# Fitting a nanobody to a bacterial germin

Our target is a bacterial germin, possibly a single domain of the protein, and our binder is a 118-residue nanobody. Every structure and binding effect here comes from computation; none is a laboratory measurement.

Target sequence: MKIIKNGTQPYIKEQLKDYFTGDVGLDMLFEADEPSNVSFGHVNFMPESRTKWHTHPRGQILIVTSGQGYIQIEGEDKEYIKCGDIVWIDANEKHWHGATKTTKMSHIAIQENKNGNNVTWLEEVSNQEYLL

Starting nanobody: QVQLQESGGGLVQAGGSLRLSCAASGTILSKNKVGWYRQAPGKEREFVATIPPFGYPNYADSVKGRFTISRDNAKNTVYLQMNSLKPEDTAVYYCAVWVLGRAGDPYWGQGTQVTVSS

A model of the two together, with the target as the first chain:
């Protein structure tokens, strides 16, 4: 059994600048031991901040823990998500997520490694795309 | 153009240690996920270790506690420290990098041979 105590990990911010737009931080990370391939992150978005476009080889679960945000699958309309919502994103679906223009948002992100990799990061979500 | 060059392989007795290096040009390794994989003759390439651009390293169960992945950002190099080597660790070891903004497979190095004698 392993317990990761809240508030005991470094807050990660500077290393995120190449993968996120705006002010984003991680306050908790976890990777399960084999035979599980699950990885976990708790992500905090300031208003207007968001991920780049990305995919997950085995999909992703988001659990919104506070605030309000958006999610968008490439080619589909932007969707609103809020505290308490759970989002399932299918394998290899190109998407982004982040906070609204005026609110913070935090979520848990859960994804699985496939051969040591759980994500492919793609292009930035432009301000135009974000505002549509 | 992204190029990866592995080094540090060789022949070692069981219980010994080696440190593999993966040096890169055309990309910055500290900004990308980097991994080590290995392939024994007649077998599929298998995962050994990864180090993400943010977060913690991940290891295959078969190497946990014996192998350590690390990076030296000043040298644009990633290492695999291999301790307590076993004959089962004999393989060609490959470095891989998933470059930000590129879809699909990672870039691969040419590999370095590790041979562990009993």
């Amino acid at each position: 059994m392993k317990i990761i105590k809240n508030g005991t990990q470094p807050y990660i911010k500077e290393q995120l600048k190449d993968y996120f737009t705006g002010d984003v931080g991680l306050d908790m990370l976890f990777e399960a031991d084999e035979p599980s391939n699950v990885s976990f992150g708790h992500v905090n978005f300031m208003p207007e901040s968001r991920t780049k476009w990305h995919t997950h080889p085995r999909g992703q679960i988001l659990i919104v823990t506070s605030g309000q945000g958006y999610i968008q699958i490439e080619g589909e309309d932007k969707e609103y998500i809020k505290c308490g919502d759970i989002v399932w994103i299918d394998a290899n679906e190109k998407h982004w997520h982040g906070a609204t223009k005026t609110t913070k948002m935090s979520h848990i992100a859960i994804q699985e490694n496939k051969n040591g990799n759980n994500v492919t990061w793609l292009e930035e979500v432009s301000n135009q795309e974000y505002l549509l | 153009q992204v190029q990866l060059q592995e080094s540090g392989g060789g022949l070692v007795q069981a219980g010994g240690s080696l440190r593999l290096s993966c040096a890169a040009s055309g990309t910055i390794l500290s900004k990308n996920k980097v991994g080590w994989y290995r392939q024994a003759p007649g077998k599929e390439r298998e995962f050994v270790a990864t180090i993400p651009p943010f977060g913690y390293p991940n290891y295959a169960d078969s190497v946990k506690g014996r192998f350590t992945i690390s990076r030296d950002n000043a040298k644009n190099t990633v290492y695999l420290q291999m301790n307590s080597l076993k004959p089962e660790d004999t393989a060609v070891y490959y470095c891989a990098v998933w470059v930000l903004g590129r879809a699909g497979d990672p870039y691969w190095g040419q590999g370095t041979q590790v041979t562990v004698s009993s």

Residues are numbered sequentially along each chain, without an antibody numbering scheme.

The starting design sits with all three CDR loops on the target. The binder's Lys31, Pro53, Phe54 and Leu100 gather around a short target helix carrying Leu16, Asp18 and Tyr19, while its Gly101 pairs backbone to backbone with the target's Trp121. The binder's Lys33, Thr50 and Trp98, along with framework residues Tyr37 and Phe47, meet the target loop from Asn115 to Asn117.

Each step is compared with the baseline, the best design up to that point.

## 1. F54G and L100S

The binder's Phe54, in CDR2, rests against the target's Leu16, Tyr19 and Leu26. Its Leu100, in CDR3, lies against the target's Asp18, Tyr19 and Trp121.

Predicted binding is greatly reduced, and no reliable pose emerges. Stripping two hydrophobic side chains from around the target's Tyr19 probably costs too much buried surface, though their shares cannot be separated.

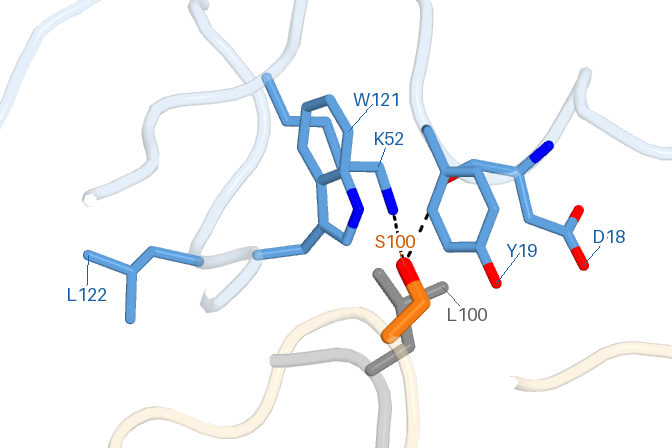
L100S beside the target's Asp18, Tyr19 and Trp121, with the old side chain in gray, the new one in orange and target residues in blue. Each close-up shows one of several predicted models, with close polar atoms joined by dashes; the text goes by what most predictions agree on, which may be fewer bonds.

## 2. Y56L and R102L

In CDR2, Tyr56 leans on the target's Leu29. In CDR3, Arg102 only grazes the target's Thr120, Trp121 and Leu122.

The pair is predicted to impair binding severely. The variant has no dependable placement on the target, and the modest original contacts do not explain so large a loss.

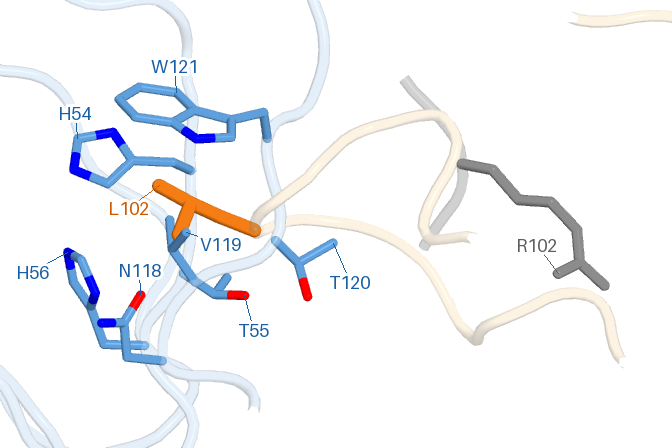
R102L near the target's Thr120 and Trp121, with the variant laid onto the earlier design's pose.

## 3. P53L and G55L

Both replacements fall in CDR2, where Pro53 touches the target's Tyr19 and Gly55 brushes the target's Leu29.

This variant ranks far lower, with no convincing pose. Proline restricts a backbone and glycine permits unusual turns, so either leucine may disturb the shape of the loop.

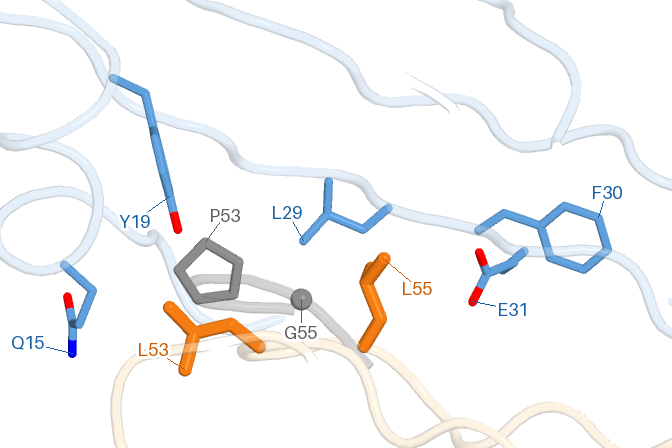
G55L and P53L near the target's Gln15, Tyr19 and Leu29.

## 4. P53M and G101Y

The binder's Pro53, which sits against the target's Tyr19, is replaced together with Gly101, which makes the backbone hydrogen bond to the target's Trp121.

The combination is predicted to be very harmful, and again the nanobody finds no settled position. Losing the proline may matter, or tyrosine may crowd the close backbone pairing. The starting design remains the baseline.

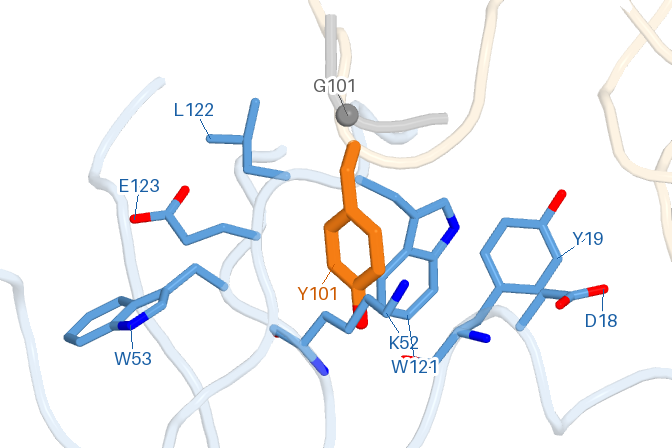
G101Y near the target's Trp121 and Leu122, with the variant laid onto the earlier design's pose.

## 5. F54W

A larger aromatic replaces the binder's Phe54, which contacts the target's Leu16, Tyr19 and Leu26.

Predicted binding is improved, and F54W enters the baseline. Tryptophan keeps those partners and also reaches the target's Gln15, Phe20 and Trp121. Its double ring seems to fill this largely hydrophobic patch better, outweighing the loss of packing between the binder's Lys33 and the target's Asn117.

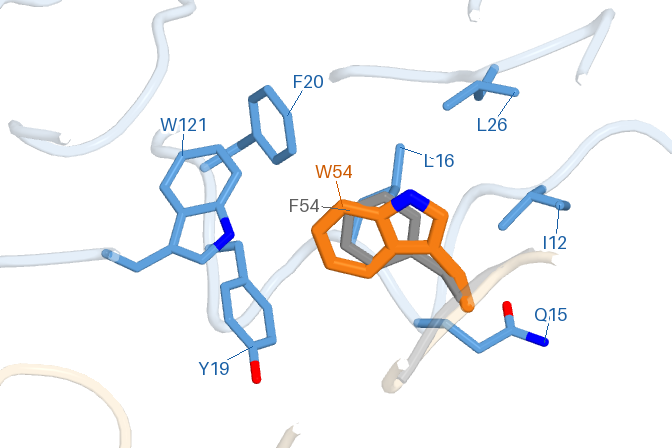
F54W among the target's Gln15, Leu16, Tyr19, Phe20, Leu26 and Trp121.

## 6. K31N

Lys31, in CDR1, forms a salt bridge with the target's Asp18 and uses its backbone to hydrogen-bond to the target's Tyr19.

The variant is inferior by the score and is set aside. Asn31 holds no steady contact with the target, and a salt bridge between the binder's Lys64 and the target's Asp33 also disappears. In this setting, the shorter, neutral side chain apparently gives up a charge pair for nothing in return.

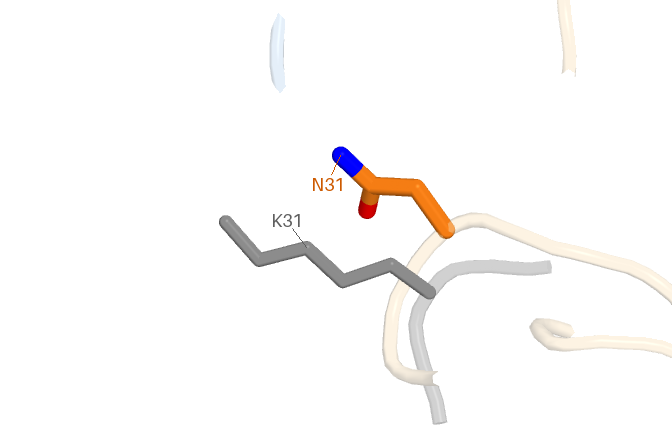
K31N, with the old binder laid onto the new pose and no target residue close enough to draw.

## 7. K33Q and N58R

The binder's Lys33 hydrogen-bonds to the target's Asn117 and to the backbone of Gly116. Asn58, in CDR2, makes only glancing contact with the target's Asn113.

Predicted binding is greatly improved, and both replacements join the baseline. Gln33 preserves the hydrogen bonds without the charge. Arg58 lies along the target's Asn113 and forms a salt bridge with its Glu31. That bridge is a plausible source of the gain, but neither replacement is tested alone.

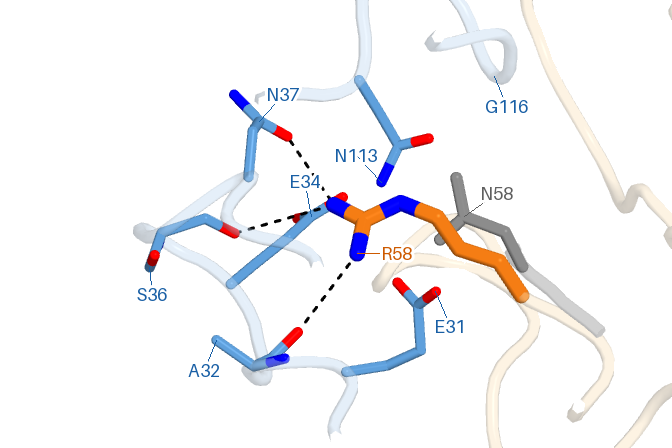
N58R near the target's Glu31, Asn113 and Gly116.

## 8. Y56V

In the current baseline, the binder's Tyr56 only skims the target's Gln9 and Leu29.

Valine here is predicted to impair binding. It just brushes the target's Glu31, and the binder's Thr50 loses a hydrogen bond to the backbone of the target's Gly116. The light direct contacts explain little, so tyrosine may help by supporting the shape of CDR2.

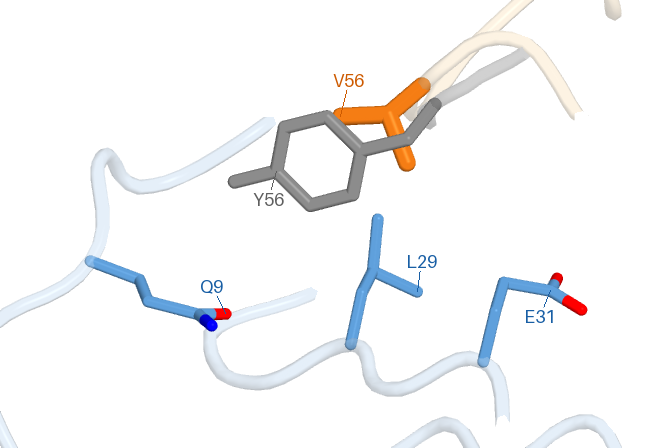
Y56V near the target's Gln9, Leu29 and Glu31.

## 9. R58L

The binder's Arg58 pairs with the target's Glu31 and rests on its Asn113.

The leucine variant ranks lower. Leu58 still contacts the target's Asn113 and adds Gly116, but it cannot form a salt bridge. This suggests that arginine's charge offers something here that packing alone does not.

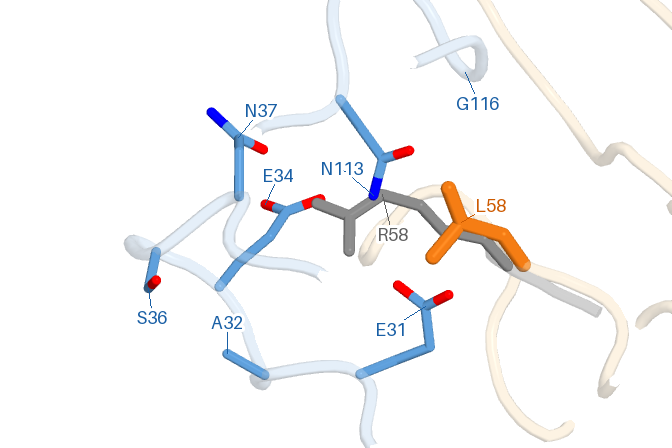
R58L beside the target's Glu31, Asn113 and Gly116.

## 10. Q33I

Gln33, in CDR1, hydrogen-bonds to the target's Gly116 backbone and Asn117.

Predicted binding is sharply reduced. Ile33 makes only faint contact with the target's Tyr19, Asn117 and Val119, while the binder's Trp54 slips away from the target's Gln15 and Phe20. Isoleucine's side chain cannot hydrogen-bond, and losing that attachment may loosen the neighboring interface.

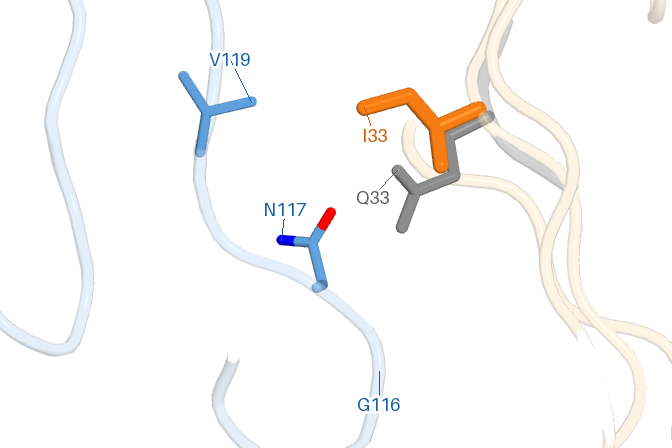
Q33I near the target's Gly116, Asn117 and Val119.

## 11. Q33L and R58N

This step replaces the binder's Gln33, bonded to the target's Gly116 and Asn117, and its Arg58, which meets the target's Glu31 and Asn113.

The result is far inferior by the score, and the nanobody adopts a different pose. Leu33 now touches the target's Ile12. Asn58 lands on the target's Gln15, Leu16, Asp18 and Tyr19, hydrogen-bonding to Tyr19 and the Asp18 backbone. Removing both polar attachments probably undermines the original placement, and the new contacts do not compensate.

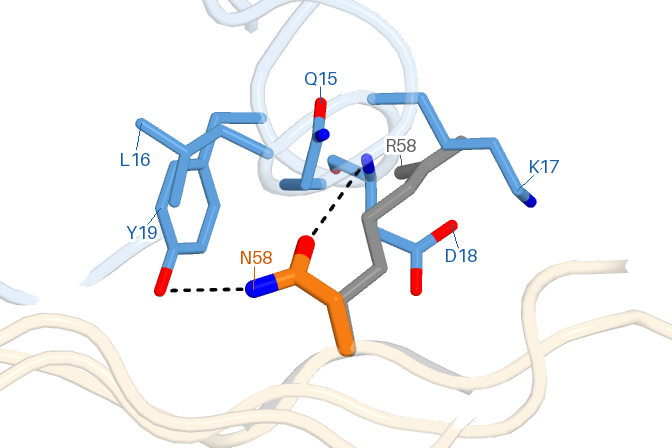
R58N near the target's Gln15, Leu16, Asp18 and Tyr19, with the old binder laid onto the new pose.

## 12. L100D

The binder's Leu100 nestles against the target's Asp18, Tyr19 and Trp121.

Aspartate is predicted to be very harmful, leaving no trustworthy pose. It would put a negative charge beside the target's Asp18 and remove nonpolar contact with the aromatic rings. Together with step 1, where serine accompanies another replacement, this points to a need for a hydrophobic side chain.

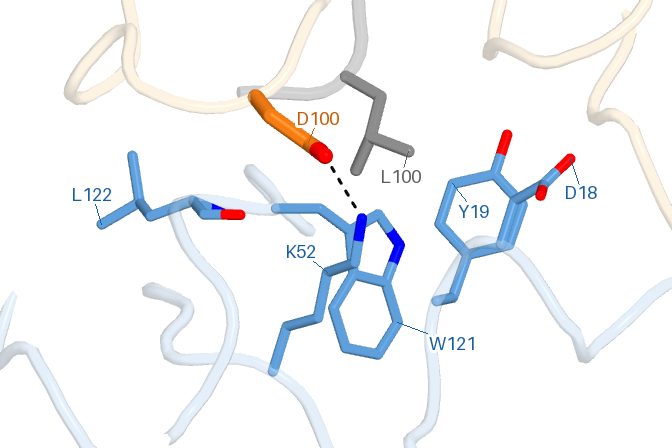
L100D beside the target's Asp18, Tyr19 and Trp121.

## 13. K31N

The replacement from step 6 returns on a baseline that now carries Gln33 and Arg58. The binder's Lys31 packs and forms a salt bridge with the target's Asp18, and its backbone bonds to the target's Tyr19.

This time predicted binding is improved, and K31N is carried forward. Asn31 keeps the backbone bond and hydrogen-bonds to the target's Asp18 and Gln15 backbone. The binder's Leu29 settles onto the target's Asp18 and its Trp54 gains the target's Leu29, although its Thr50 lets go of the target's Gly116.

The replacements from step 7 may hold the nanobody where a short amide can reach the helix. The same replacement can evidently help or hurt, depending on its surroundings.

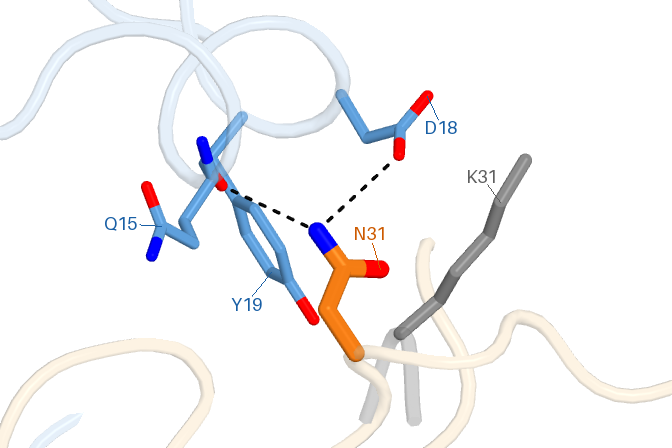
K31N beside the target's Gln15, Asp18 and Tyr19.

## 14. L29I

The binder's Leu29, in CDR1, now rests on the target's Asp18.

Its isomer ranks lower. Ile29 has no lasting target contact, even though the binder's Thr50 regains its packing and hydrogen bond with the target's Gly116. Isoleucine branches closer to the backbone, which may keep it from reaching as leucine does.

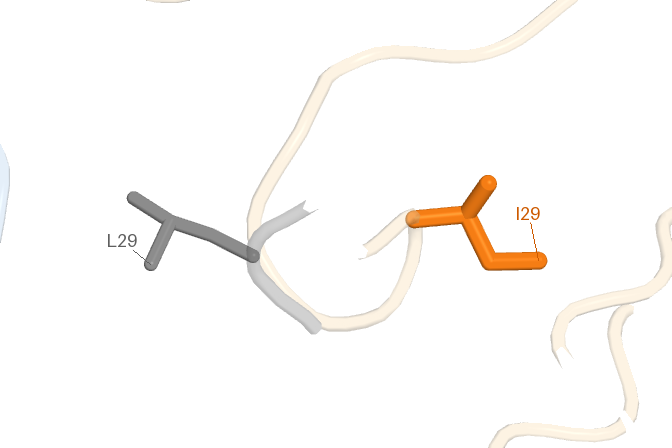
L29I, with the old binder laid onto the new pose and no target residue near enough to show.

## 15. Q33H

In this baseline, the binder's Gln33 hydrogen-bonds to the target's Asn117.

Histidine is predicted to impair binding heavily. It bonds to the backbone of the target's Gly116 instead, and the binder's Thr50 packs there too, but the binder's Leu29 leaves the target's Asp18. Polarity alone seems insufficient: a rigid ring may fail to reach the target's Asn117 as flexible glutamine and lysine do.

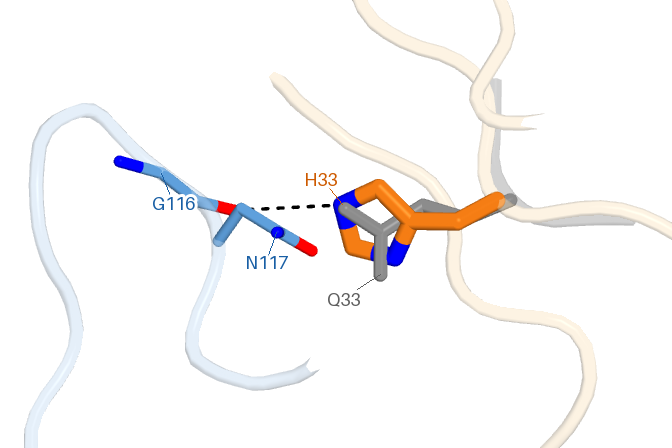
Q33H near the target's Gly116 and Asn117.

## What this target wants

The best design is the baseline from step 13, carrying K31N, K33Q, F54W and N58R. It ranks far higher than the start, and its interface is predicted with confidence.

Final nanobody: QVQLQESGGGLVQAGGSLRLSCAASGTILSNNQVGWYRQAPGKEREFVATIPPWGYPRYADSVKGRFTISRDNAKNTVYLQMNSLKPEDTAVYYCAVWVLGRAGDPYWGQGTQVTVSS

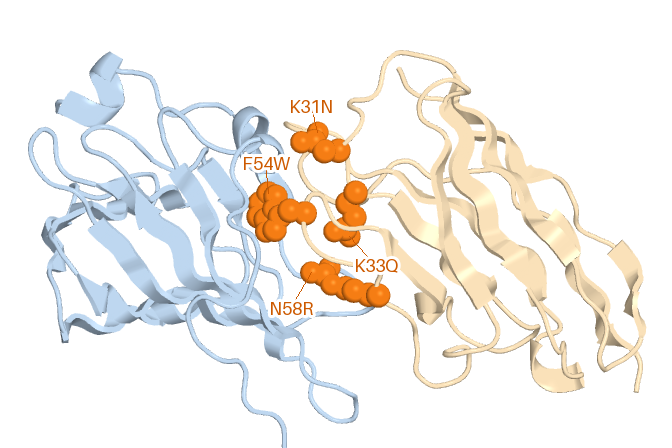
The final complex, with the target in pale blue, the binder in pale orange and side chains that differ from the start as orange spheres.

The predictions favor a hydrophobic core around the target's Tyr19 and Trp121, with tryptophan at binder position 54 and leucine at 100. Around that core, they favor well-placed polar groups: glutamine at 33 for the target's Asn117, and arginine at 58 for its Glu31. With those present, asparagine at 31 and leucine at 29 suit the target's helix around Asp18.

The binder's Tyr37, Phe47 and Trp98 remain against the target's Asn115 to Asn117 loop, though their importance is untested. Tyr56 is preferred to valine, and Pro53, Gly55, Gly101 and Arg102 are sensible to keep, although they are only replaced in paired steps.

The predictions argue against a negative charge at binder position 100, against aliphatic side chains or histidine at 33, and against trading the salt bridge at 58 for hydrophobic packing.